# Fitting an antibody to mouse acyl-coenzyme A thioesterase 13

A rigid proline, set among small glycine and alanine residues, marks a surface loop of mouse acyl-coenzyme A thioesterase 13. That loop, the helix leading into it, the N-terminal helix and the C-terminal tail form the site for the antibody Fv examined here.

Target sequence: MSSMTQNLREVMKVMFKVPGFDRVLEKVTLVSAAPEKLICEMKVEEQHTNKLGTLHGGLTATLVDSISTMALMCTERGAPGVSVDMNITYMSPAKIGEEIVITAHILKQGKTLAFASVDLTNKTTGKLIAQGRHTKHLGN

Starting design: VH: QVQLQESGPGLVKPSETLSLTCTVSGFPVSQSFWHWVRQAPGKGLEWLGVILTPGAKQYNTPFTSRLTISVDTSKNQFSLKLSSVTAADTAVYYCARAGQLLMRHWGQGTLVTVSS VL: EIVLTQSPDFQSVTPKEKVTITCRASQSIDKVLHWYQQKPDQSPKLLIKHASELASGIPSRFSGSGSGTDFTLTINSLEAEDAATYYCQQNFKLPLTFGQGTKLEIK

Computed backbone of the complex, before any changes:
């Protein structure tokens, strides 16, 4: 287990286990953290689903937002940035009881903008659930 | 370059609240992990807590009832308040920024003496 | 809480000698251990990150090693400017903790 991975697990407690909207991600676990790449997992539970019992599309968007932001925080600059644009393509459902893998990559980090991708896949089958792109402004 | 500077009263009376501000330049305070660390005279370093921007915090266990860390994005500052101080709280107080989860940038430190 | 115990507490050394400082963790922390130098009346300065990686701008006479519970900071051919207190620090698990420090003085 890399030292970055263990450090980030402690940071995730501060980020996702305090009261507020982000607590919806409290069941996310970190698999590995590396410069410009982050792998997380989550089991789909009732609180994560829409009325049809599948992963809520809004939660998918929240995962793309938050996990790519954490990946950005693992870079040398370490700034979480502010969202400019987020695009998500939904391809297949994830049902209650299924485990999903969330893989974030930092595709490019310039002075002002960072570009990330996030893939959600079924852990057991490898089937692609959704893909996201996230552009962030890094601030001054 | 990222620079941090602690400021606040150097003398605080027992039972009162110690209040310090860290002024940050060269980096937005909303965009990093910020730490407070202290060092009693002749002693080692003690971690007090961390704040993420905005509003996510973790305090070292002995301080959870007395310590408040907050951010002020309009002034690019973060701050520390420690209530009900005693002579044991006399220390040099440092603010620090974590880059890649490491404390890489430190302020110069400010001595706070708790005395009648 | 993870306790870091440094050895020795104090060492008086002659210039150009090799100096070894150890840090022992109360549980395995993998390589999530960092070394800081603090000169009198100064803030701590990062020397070694992740047990063995030299921080930017740090002279090559400094090196670190270890994993798990036992870690070593080495100063190869000590210089007068290396008189300082050295701290190990872990961020494997909150709360963040420091060793008690090792003070080096030049004879």
């Amino acid at each position: 287990m890399s030292s970055m991975t263990q450090n980030l697990r402690e940071v995730m407690k501060v980020m996702f286990k305090v009261p507020g909207f982000d607590r919806v991600l409290e069941k996310v676990t970190l698999v590995s953290a590396a410069p410009e790449k982050l792998i997380c997992e989550m089991k789909v539970e009732e609180q994560h689903t829409n009325k049809l019992g599948t992963l809520h599309g809004g939660l998918t968007a929240t995962l793309v937002d938050s996990i790519s932001t954490m990946a950005l925080m693992c870079t040398e600059r370490g700034a979480p940035g502010v969202s400019v644009d987020m695009n998500i393509t939904y391809m297949s459902p994830a049902k209650i009881g299924e485990e999903i893998v969330i893989t974030a990559h930092i595709l490019k980090q310039g002075k002002t903008l960072a570009f990330a991708s996030v893939d959600l896949t079924n852990k057991t089958t490898g089937k692609l659930i959704a893909q996201g792109r996230h552009t962030k402004h890094l601030g001054n | 370059q990222v620079q941090l500077q602690e400021s606040g009263p150097g003398l605080v009376k027992p039972s009162e609240t110690l209040s310090l501000t860290c002024t940050v330049s060269g980096f937005p305070v909303s965009q990093s992990f910020w730490h407070w660390v202290r060092q009693a005279p002749g002693k080692g370093l003690e971690w007090l807590g961390v704040i993420l921007t905005p509003g996510a915090k973790q305090y070292n266990t002995p301080f959870t009832s007395r310590l408040t860390i907050s951010v002020d994005t309009s002034k690019n500052q973060f701050s520390l308040k420690l209530s009900s101080v005693t002579a044991a709280d006399t220390a040099v107080y440092y603010c620090a920024r974590a880059g890649q989860l490491l404390m890489r940038h430190w302020g110069q430190g400010t001595l706070v003496t708790v005395s009648s | 809480e993870i306790v870091l115990t440094q050895s020795p507490d104090f060492q008086s050394v002659t210039p150009k000698e090799k100096v070894t400082i150890t840090c022992r963790a109360s549980q395995s922390i993998d390589k999530v251990l960092h070394w800081y130098q603090q000169k009198p009346d100064q803030s701590p300065k990062l020397l070694i990150k992740h047990a063995s990686e030299l921080a930017s701008g740090i002279p090559s006479r400094f090196s670190g090693s270890g994993s798990g519970t036992d870690f070593t900071l080495t100063i190869n051919s000590l210089e007068a400017e290396d008189a300082a207190t050295y701290y190990c620090q872990q961020n494997f698990k909150l709360p963040l903790t420091f060793g008690q420090g090792t003070k080096l003085e030049i004879k």

Numbering runs sequentially along each chain rather than following an antibody scheme. Antibody residues are labelled heavy-chain or light-chain, and each trial edits the incumbent, the best design so far. All structures and effects on binding are computer predictions, not measurements.

## 1. What does heavy-chain Ser30Met do?

Result: Predicted binding is about the same, and the starting design remains the incumbent.

This CDR-H1 serine only grazes target Pro80, and the longer, greasier methionine does no more. Some contacts shift elsewhere, but the added side chain seems to find little to rest against.

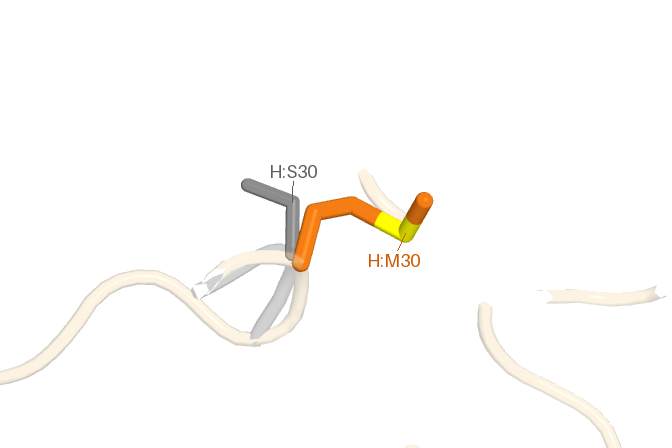
Heavy-chain Ser30Met, with the old side chain gray and the new one orange; target residues, blue in other close-ups, are too distant to be drawn. These views use one predicted model apiece and draw its polar contacts as dashes; the description keeps to bonds found in a majority of the models.

## 2. How does heavy-chain Gln100Tyr fare?

Result: The variant is predicted to bind about as tightly as the incumbent, so the edit is dropped.

Glutamine at this CDR-H3 position lies against target Glu76. Tyrosine instead meets Met4 and Asn7 in the target's N-terminal helix and hydrogen-bonds to the Met4 backbone. Hydrogen bonds to target Gly81 and Glu10 disappear elsewhere, so gains and losses may cancel.

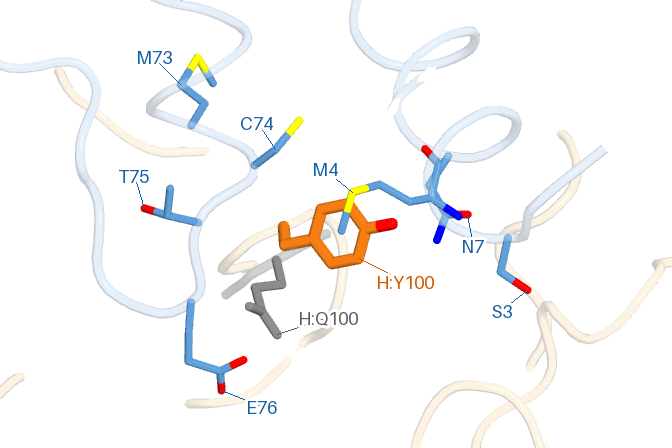
Heavy-chain Gln100Tyr among target residues including Met4, Asn7 and Glu76.

## 3. What happens with heavy-chain Gln31Ile?

Result: This design is predicted to bind more weakly, and glutamine stays.

From CDR-H1, glutamine rests against target Pro80 and Gly81 and hydrogen-bonds to the Gly81 backbone. Isoleucine is branched and has no polar group to make that bond, a plausible cause of the loss. The variant cannot be placed reliably on the target, so its contacts are unknown.

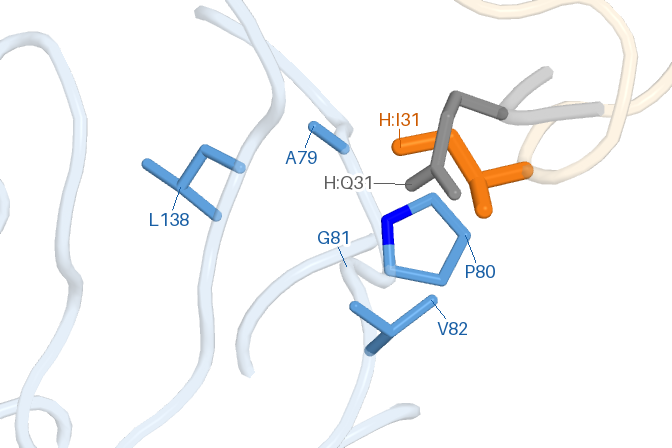
Heavy-chain Gln31Ile beside target Ala79, Pro80, Gly81, Val82 and Leu138.

## 4. What is the effect of light-chain Phe92Tyr?

Result: Predicted binding is essentially unchanged, and the incumbent stands.

The CDR-L3 phenylalanine leans on target Gln6 and hydrogen-bonds to it through its own backbone. Tyrosine keeps the contact but loses the bond, while light-chain Asp30 picks up a hydrogen bond to the same glutamine. The added hydroxyl brings no evident benefit.

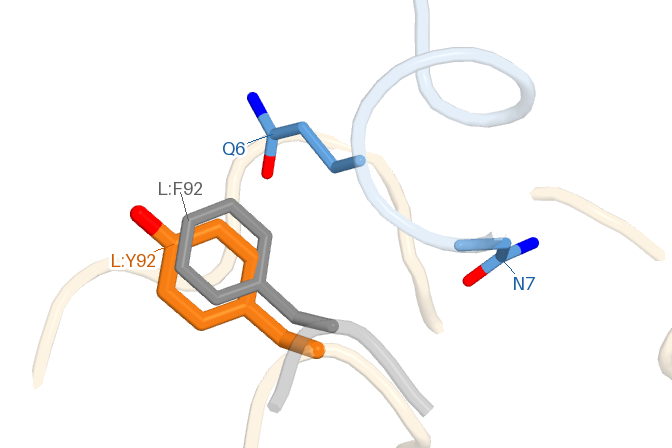
Light-chain Phe92Tyr with target Gln6 and Asn7.

## 5. What does heavy-chain Gly99Lys do?

Result: The variant is predicted to bind far more tightly and becomes the incumbent.

Glycine at this CDR-H3 position makes no lasting contact, whereas lysine hydrogen-bonds to the backbone of target Thr75. Next door, heavy-chain Gln100 leaves target Glu76 to touch Val11 and bond to the Met73 backbone.

A target helix ends around Cys74, and such helix ends expose carbonyl oxygens that welcome a positively charged donor. Lysine probably exploits this, though its neighbour's rearrangement may contribute.

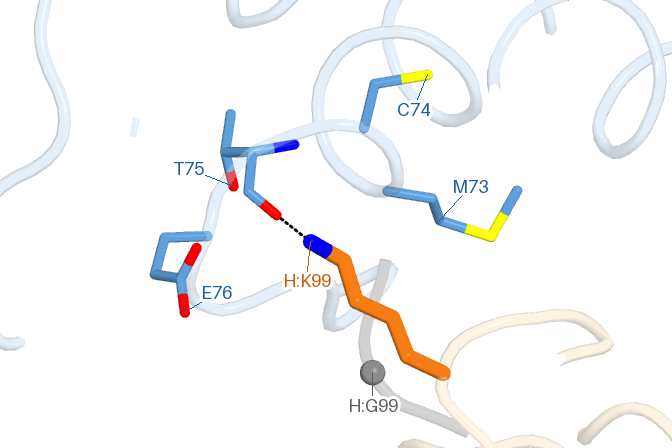
Heavy-chain Gly99Lys beside target Met73, Cys74, Thr75 and Glu76.

## 6. How does light-chain Asn91Thr fare?

Result: With threonine, the antibody is predicted to bind more weakly, so asparagine is retained.

In the incumbent, this CDR-L3 asparagine hydrogen-bonds to target Asn7 through its side chain and its backbone. Threonine keeps only the side-chain bond, and heavy-chain Leu101 loses touch with the same target residue. Asparagine's amide probably offers a geometry that the shorter, branched threonine cannot match.

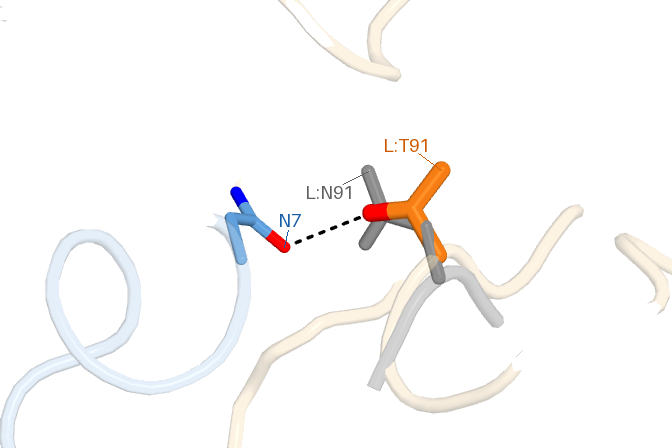
Light-chain Asn91Thr with target Asn7.

## 7. What happens with heavy-chain Leu52Trp?

Result: This variant is predicted to bind far more weakly and is set aside.

The CDR-H2 leucine makes a hydrophobic contact with target Met15. Tryptophan is also hydrophobic, but its broad, rigid ring may be too large for the space. No dependable model of the complex emerges, so crowding remains an inference.

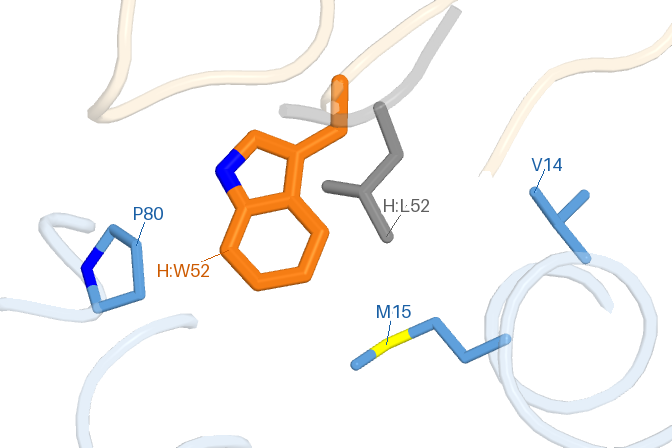
Heavy-chain Leu52Trp near target Val14, Met15 and Pro80.

## 8. What does light-chain Phe92Tyr do alongside heavy-chain Lys99?

Result: Here the design is predicted to bind slightly more weakly, and phenylalanine stays.

Tyrosine preserves the packing and the backbone hydrogen bond with target Gln6, and heavy-chain Lys99 adds a bond to the backbone of target Glu76. These contacts do not explain the small decline.

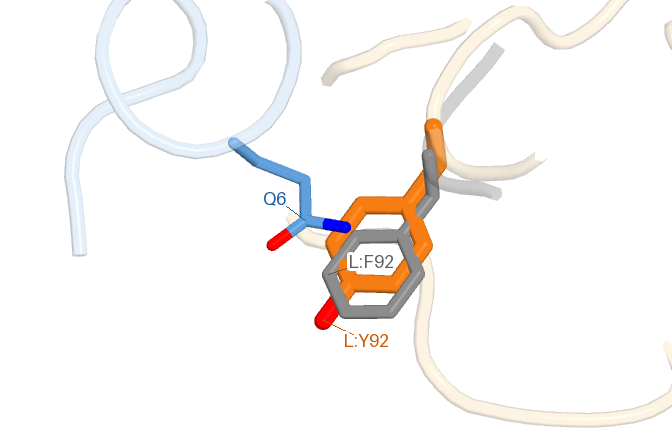
Light-chain Phe92Tyr beside target Gln6.

## 9. What is the effect of light-chain Phe92Asp?

Result: The aspartate variant is predicted to bind far more weakly, leaving the incumbent in place.

Aspartate still touches target Gln6, but the backbone hydrogen bond goes. Heavy-chain Lys99 also loses its bond to target Thr75, and heavy-chain Gln100 shifts there from target Val11 and Met73. A small, charged group probably replaces the ring's broad surface poorly, and target Glu10 nearby may repel it.

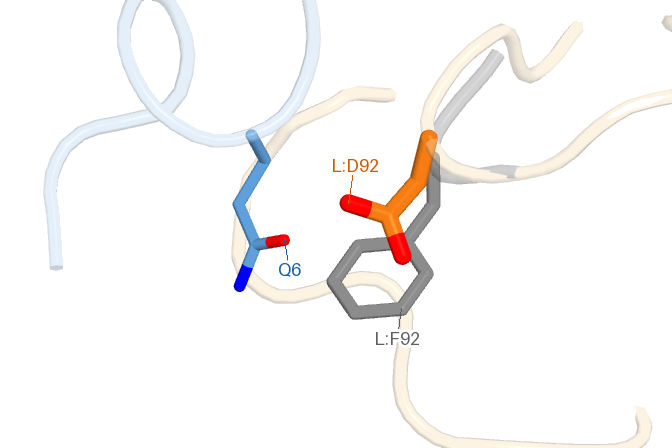
Light-chain Phe92Asp with target Gln6.

## 10. How does heavy-chain Gln31Trp fare?

Result: The antibody is predicted to bind more weakly, and the edit is discarded.

Tryptophan covers target Ala79, Pro80 and Gly81, as glutamine does in the incumbent, and extends to Val82 and Leu138. However, it gives up the hydrogen bond to the Gly81 backbone. Together with the isoleucine trial, this suggests that a well-placed amide is worth more here than extra hydrophobic surface.

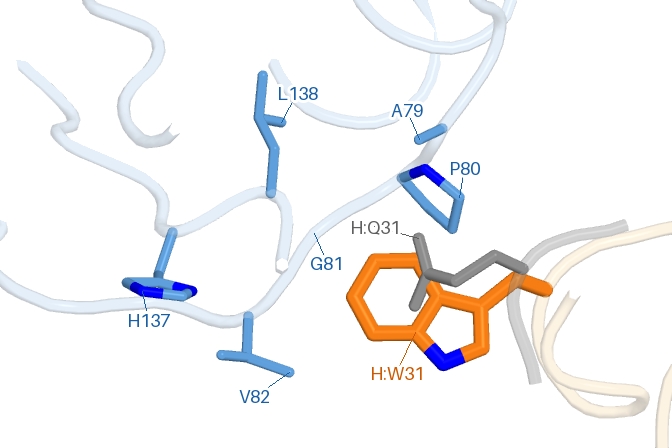
Heavy-chain Gln31Trp among target residues including Pro80, Gly81, Val82 and Leu138.

## 11. What happens with light-chain Phe92Thr?

Result: Threonine gives a design that is predicted to bind more weakly, so it is not kept.

It merely brushes target Gln6 and Glu10, without phenylalanine's packing or backbone hydrogen bond. Light-chain Asp30 engages target Gln6, apparently without making up the difference. Threonine and aspartate both fare worse than tyrosine, pointing to a preference for an aromatic ring.

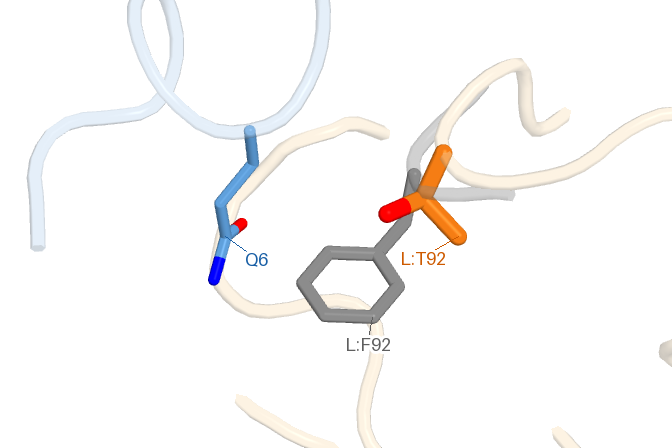
Light-chain Phe92Thr next to target Gln6.

## 12. What does heavy-chain Pro28Thr do?

Result: Predicted binding holds steady, and the incumbent is unchanged.

In the incumbent, this CDR-H1 proline makes only glancing contact with Asn140, the target's last residue, and threonine does likewise. A loose contact with a chain end probably places few demands on the side chain.

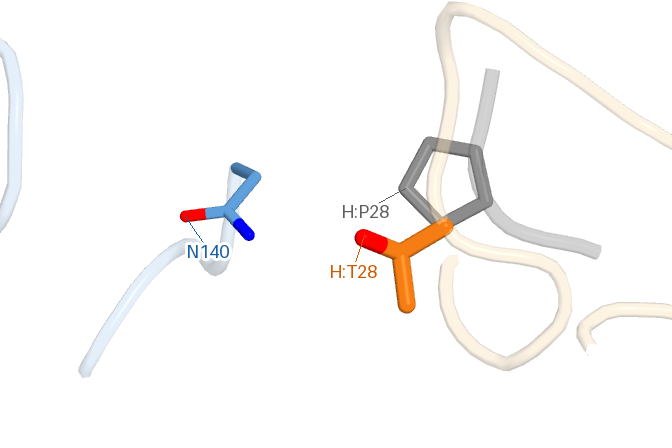
Heavy-chain Pro28Thr with target Asn140.

## 13. What is the effect of heavy-chain Lys99Arg?

Result: The two designs are predicted to bind about equally well, so lysine remains.

Arginine keeps the hydrogen bond to the backbone of target Thr75 and also bonds to that of Cys74. Both side chains are long, positively charged donors, and that shared character seems to matter more than the additional bond.

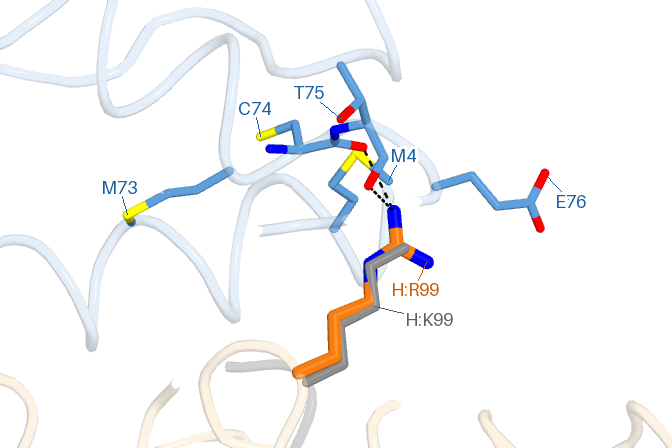
Heavy-chain Lys99Arg near target Met4, Met73, Cys74, Thr75 and Glu76.

## 14. How does heavy-chain Gln100Leu fare?

Result: This design is predicted to bind more tightly, and the edit joins heavy-chain Gly99Lys in the incumbent.

Glutamine touches target Val11 and bonds to the Met73 backbone. Leucine trades those contacts for a seat against target Asn7 and Leu8, while heavy-chain Leu52 gains contact with target Val11 and Val14.

A compact nonpolar side chain probably suits this largely hydrophobic helix face. The bulkier tyrosine brings no gain in trial 2, although that design lacks heavy-chain Lys99.

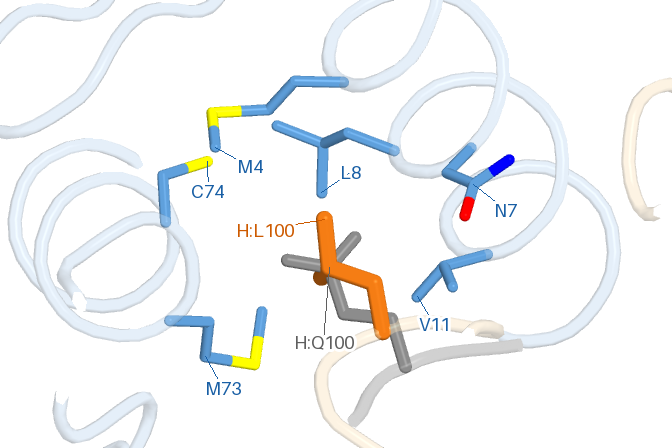
Heavy-chain Gln100Leu among target residues including Asn7, Leu8, Val11 and Met73.

## 15. What does light-chain Phe92Tyr do alongside heavy-chain Leu100?

Result: No real change in binding is predicted, and phenylalanine is retained.

Either ring lies against target Gln6 with the backbone hydrogen bond intact. Across the backgrounds tried, tyrosine is a close substitute whose hydroxyl appears to add nothing.

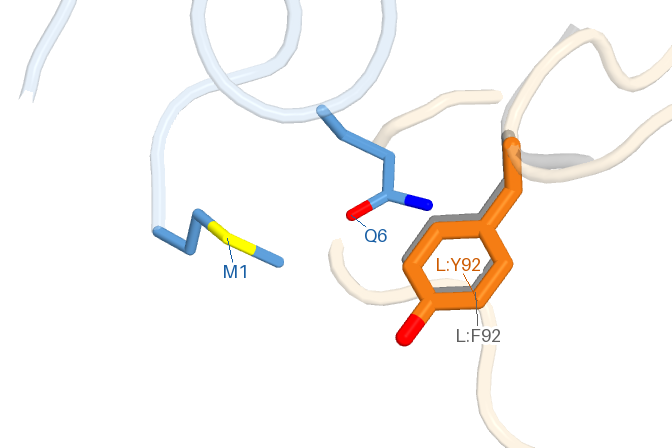
Light-chain Phe92Tyr with target Met1 and Gln6.

## 16. What happens with heavy-chain Phe33Asn?

Result: The variant is predicted to bind about as tightly as the incumbent and is not carried forward.

The CDR-H1 phenylalanine sits against target Val11 and Met73, while asparagine only skims Met73. New contacts elsewhere may compensate: heavy-chain Phe27, Thr53 and Ala56 meet target Arg77, Pro80 and Val14, respectively. A residue that looks well packed is not necessarily essential.

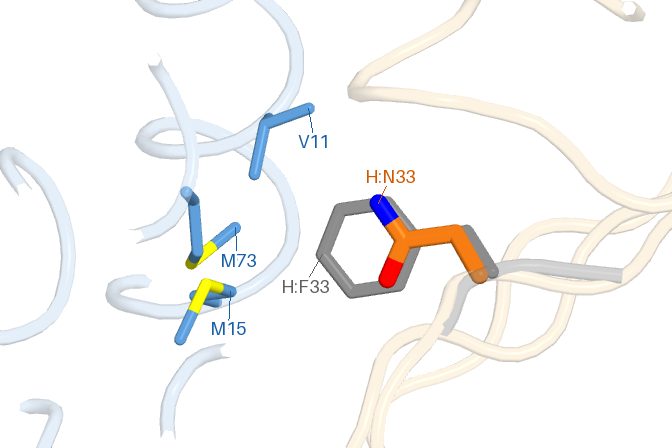
Heavy-chain Phe33Asn beside target Val11, Met15 and Met73.

## 17. What is the effect of heavy-chain Gln58Trp?

Result: Predicted binding stays level, and the incumbent keeps its glutamine.

Tryptophan turns a faint CDR-H2 contact with target Val14 into a firm one. Meanwhile, heavy-chain Leu52 loses its hold on target Val11, Val14 and Met15, so the larger ring may simply exchange one hydrophobic patch for another.

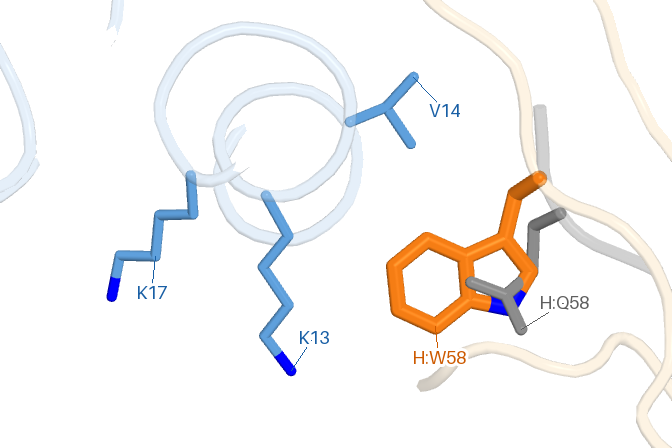
Heavy-chain Gln58Trp near target Lys13, Val14 and Lys17.

## 18. How does heavy-chain Thr53Ile fare?

Result: The design is predicted to bind much as before, so the edit is left out.

Threonine and isoleucine, both branched close to the backbone, each contact target Met15 from CDR-H2. Small gains elsewhere accompany the loss of the bond between heavy-chain Lys99 and target Thr75. Greater hydrophobicity alone seems to offer little here.

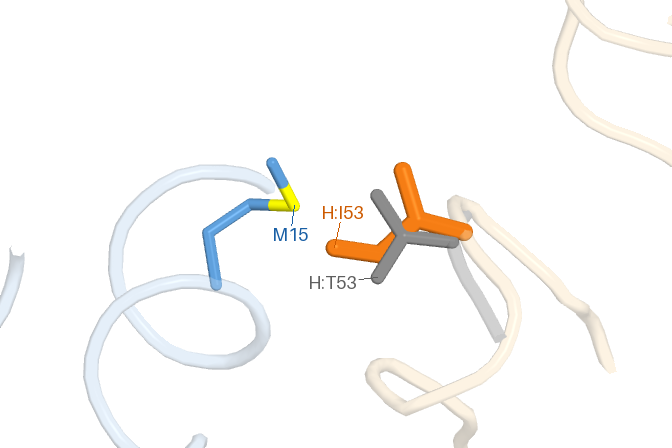
Heavy-chain Thr53Ile with target Met15.

## 19. What does heavy-chain Thr53Pro do?

Result: With proline, the antibody is predicted to bind more tightly and becomes the incumbent.

The residue switches partners from target Met15 to Pro80. Heavy-chain Phe27 gains contact with target Arg77, as it also does with isoleucine, and some contacts with the target's N-terminal helix lapse. Since isoleucine makes no difference, the benefit probably comes from ring-against-ring packing or from proline's restraint of the CDR-H2 backbone.

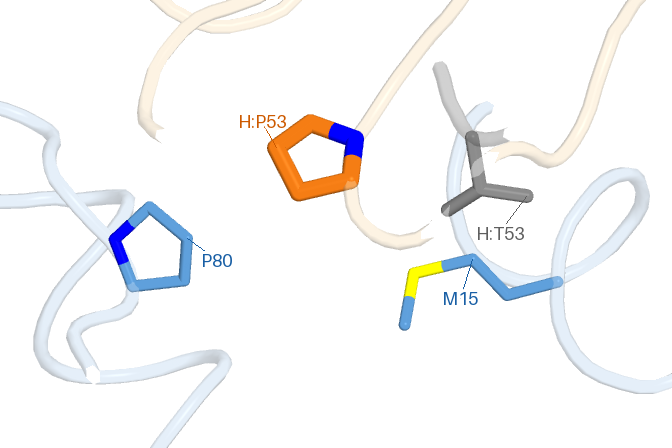
Heavy-chain Thr53Pro beside target Met15 and Pro80.

## The final design

The best design overall carries heavy-chain Thr53Pro/Gly99Lys/Gln100Leu with an unchanged light chain. It is predicted to bind far more tightly than the start, and its interface is modelled with confidence.

Final design: VH: QVQLQESGPGLVKPSETLSLTCTVSGFPVSQSFWHWVRQAPGKGLEWLGVILPPGAKQYNTPFTSRLTISVDTSKNQFSLKLSSVTAADTAVYYCARAKLLLMRHWGQGTLVTVSS VL: EIVLTQSPDFQSVTPKEKVTITCRASQSIDKVLHWYQQKPDQSPKLLIKHASELASGIPSRFSGSGSGTDFTLTINSLEAEDAATYYCQQNFKLPLTFGQGTKLEIK

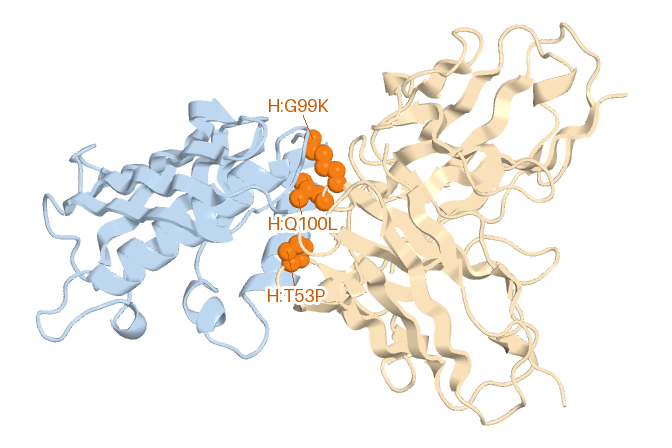
The whole final complex, with the target pale blue, the antibody pale orange and the side chains of heavy-chain Thr53Pro/Gly99Lys/Gln100Leu as orange spheres.

## What this target wants from a binder

The predictions favor a long, positively charged donor at heavy-chain position 99, where lysine or arginine reaches the backbone of target Cys74 and Thr75. Other polar contacts follow the same target loop: heavy-chain Arg104 forms a salt bridge with target Glu76, and heavy-chain Arg97 and Gln31 bond to the backbone of target Arg77 and Gly81, respectively. Proline is preferred at heavy-chain position 53, against target Pro80.

Along the target's N-terminal helix, the models favor medium-sized nonpolar side chains. Heavy-chain Leu100 ends up against target Asn7 and Met73, with heavy-chain Leu101 beside it and heavy-chain Leu52 on target Met15. The helix's polar residues are best served by light-chain Asn91, bonding to target Asn7, and an aromatic ring at light-chain position 92, against target Gln6.

Heavy-chain positions 28, 30, 33 and 58 tolerate the substitutions tried. The predictions argue against tryptophan at heavy-chain position 52, hydrophobic replacements for heavy-chain Gln31, threonine at light-chain position 91, and small polar or, especially, acidic residues at light-chain position 92.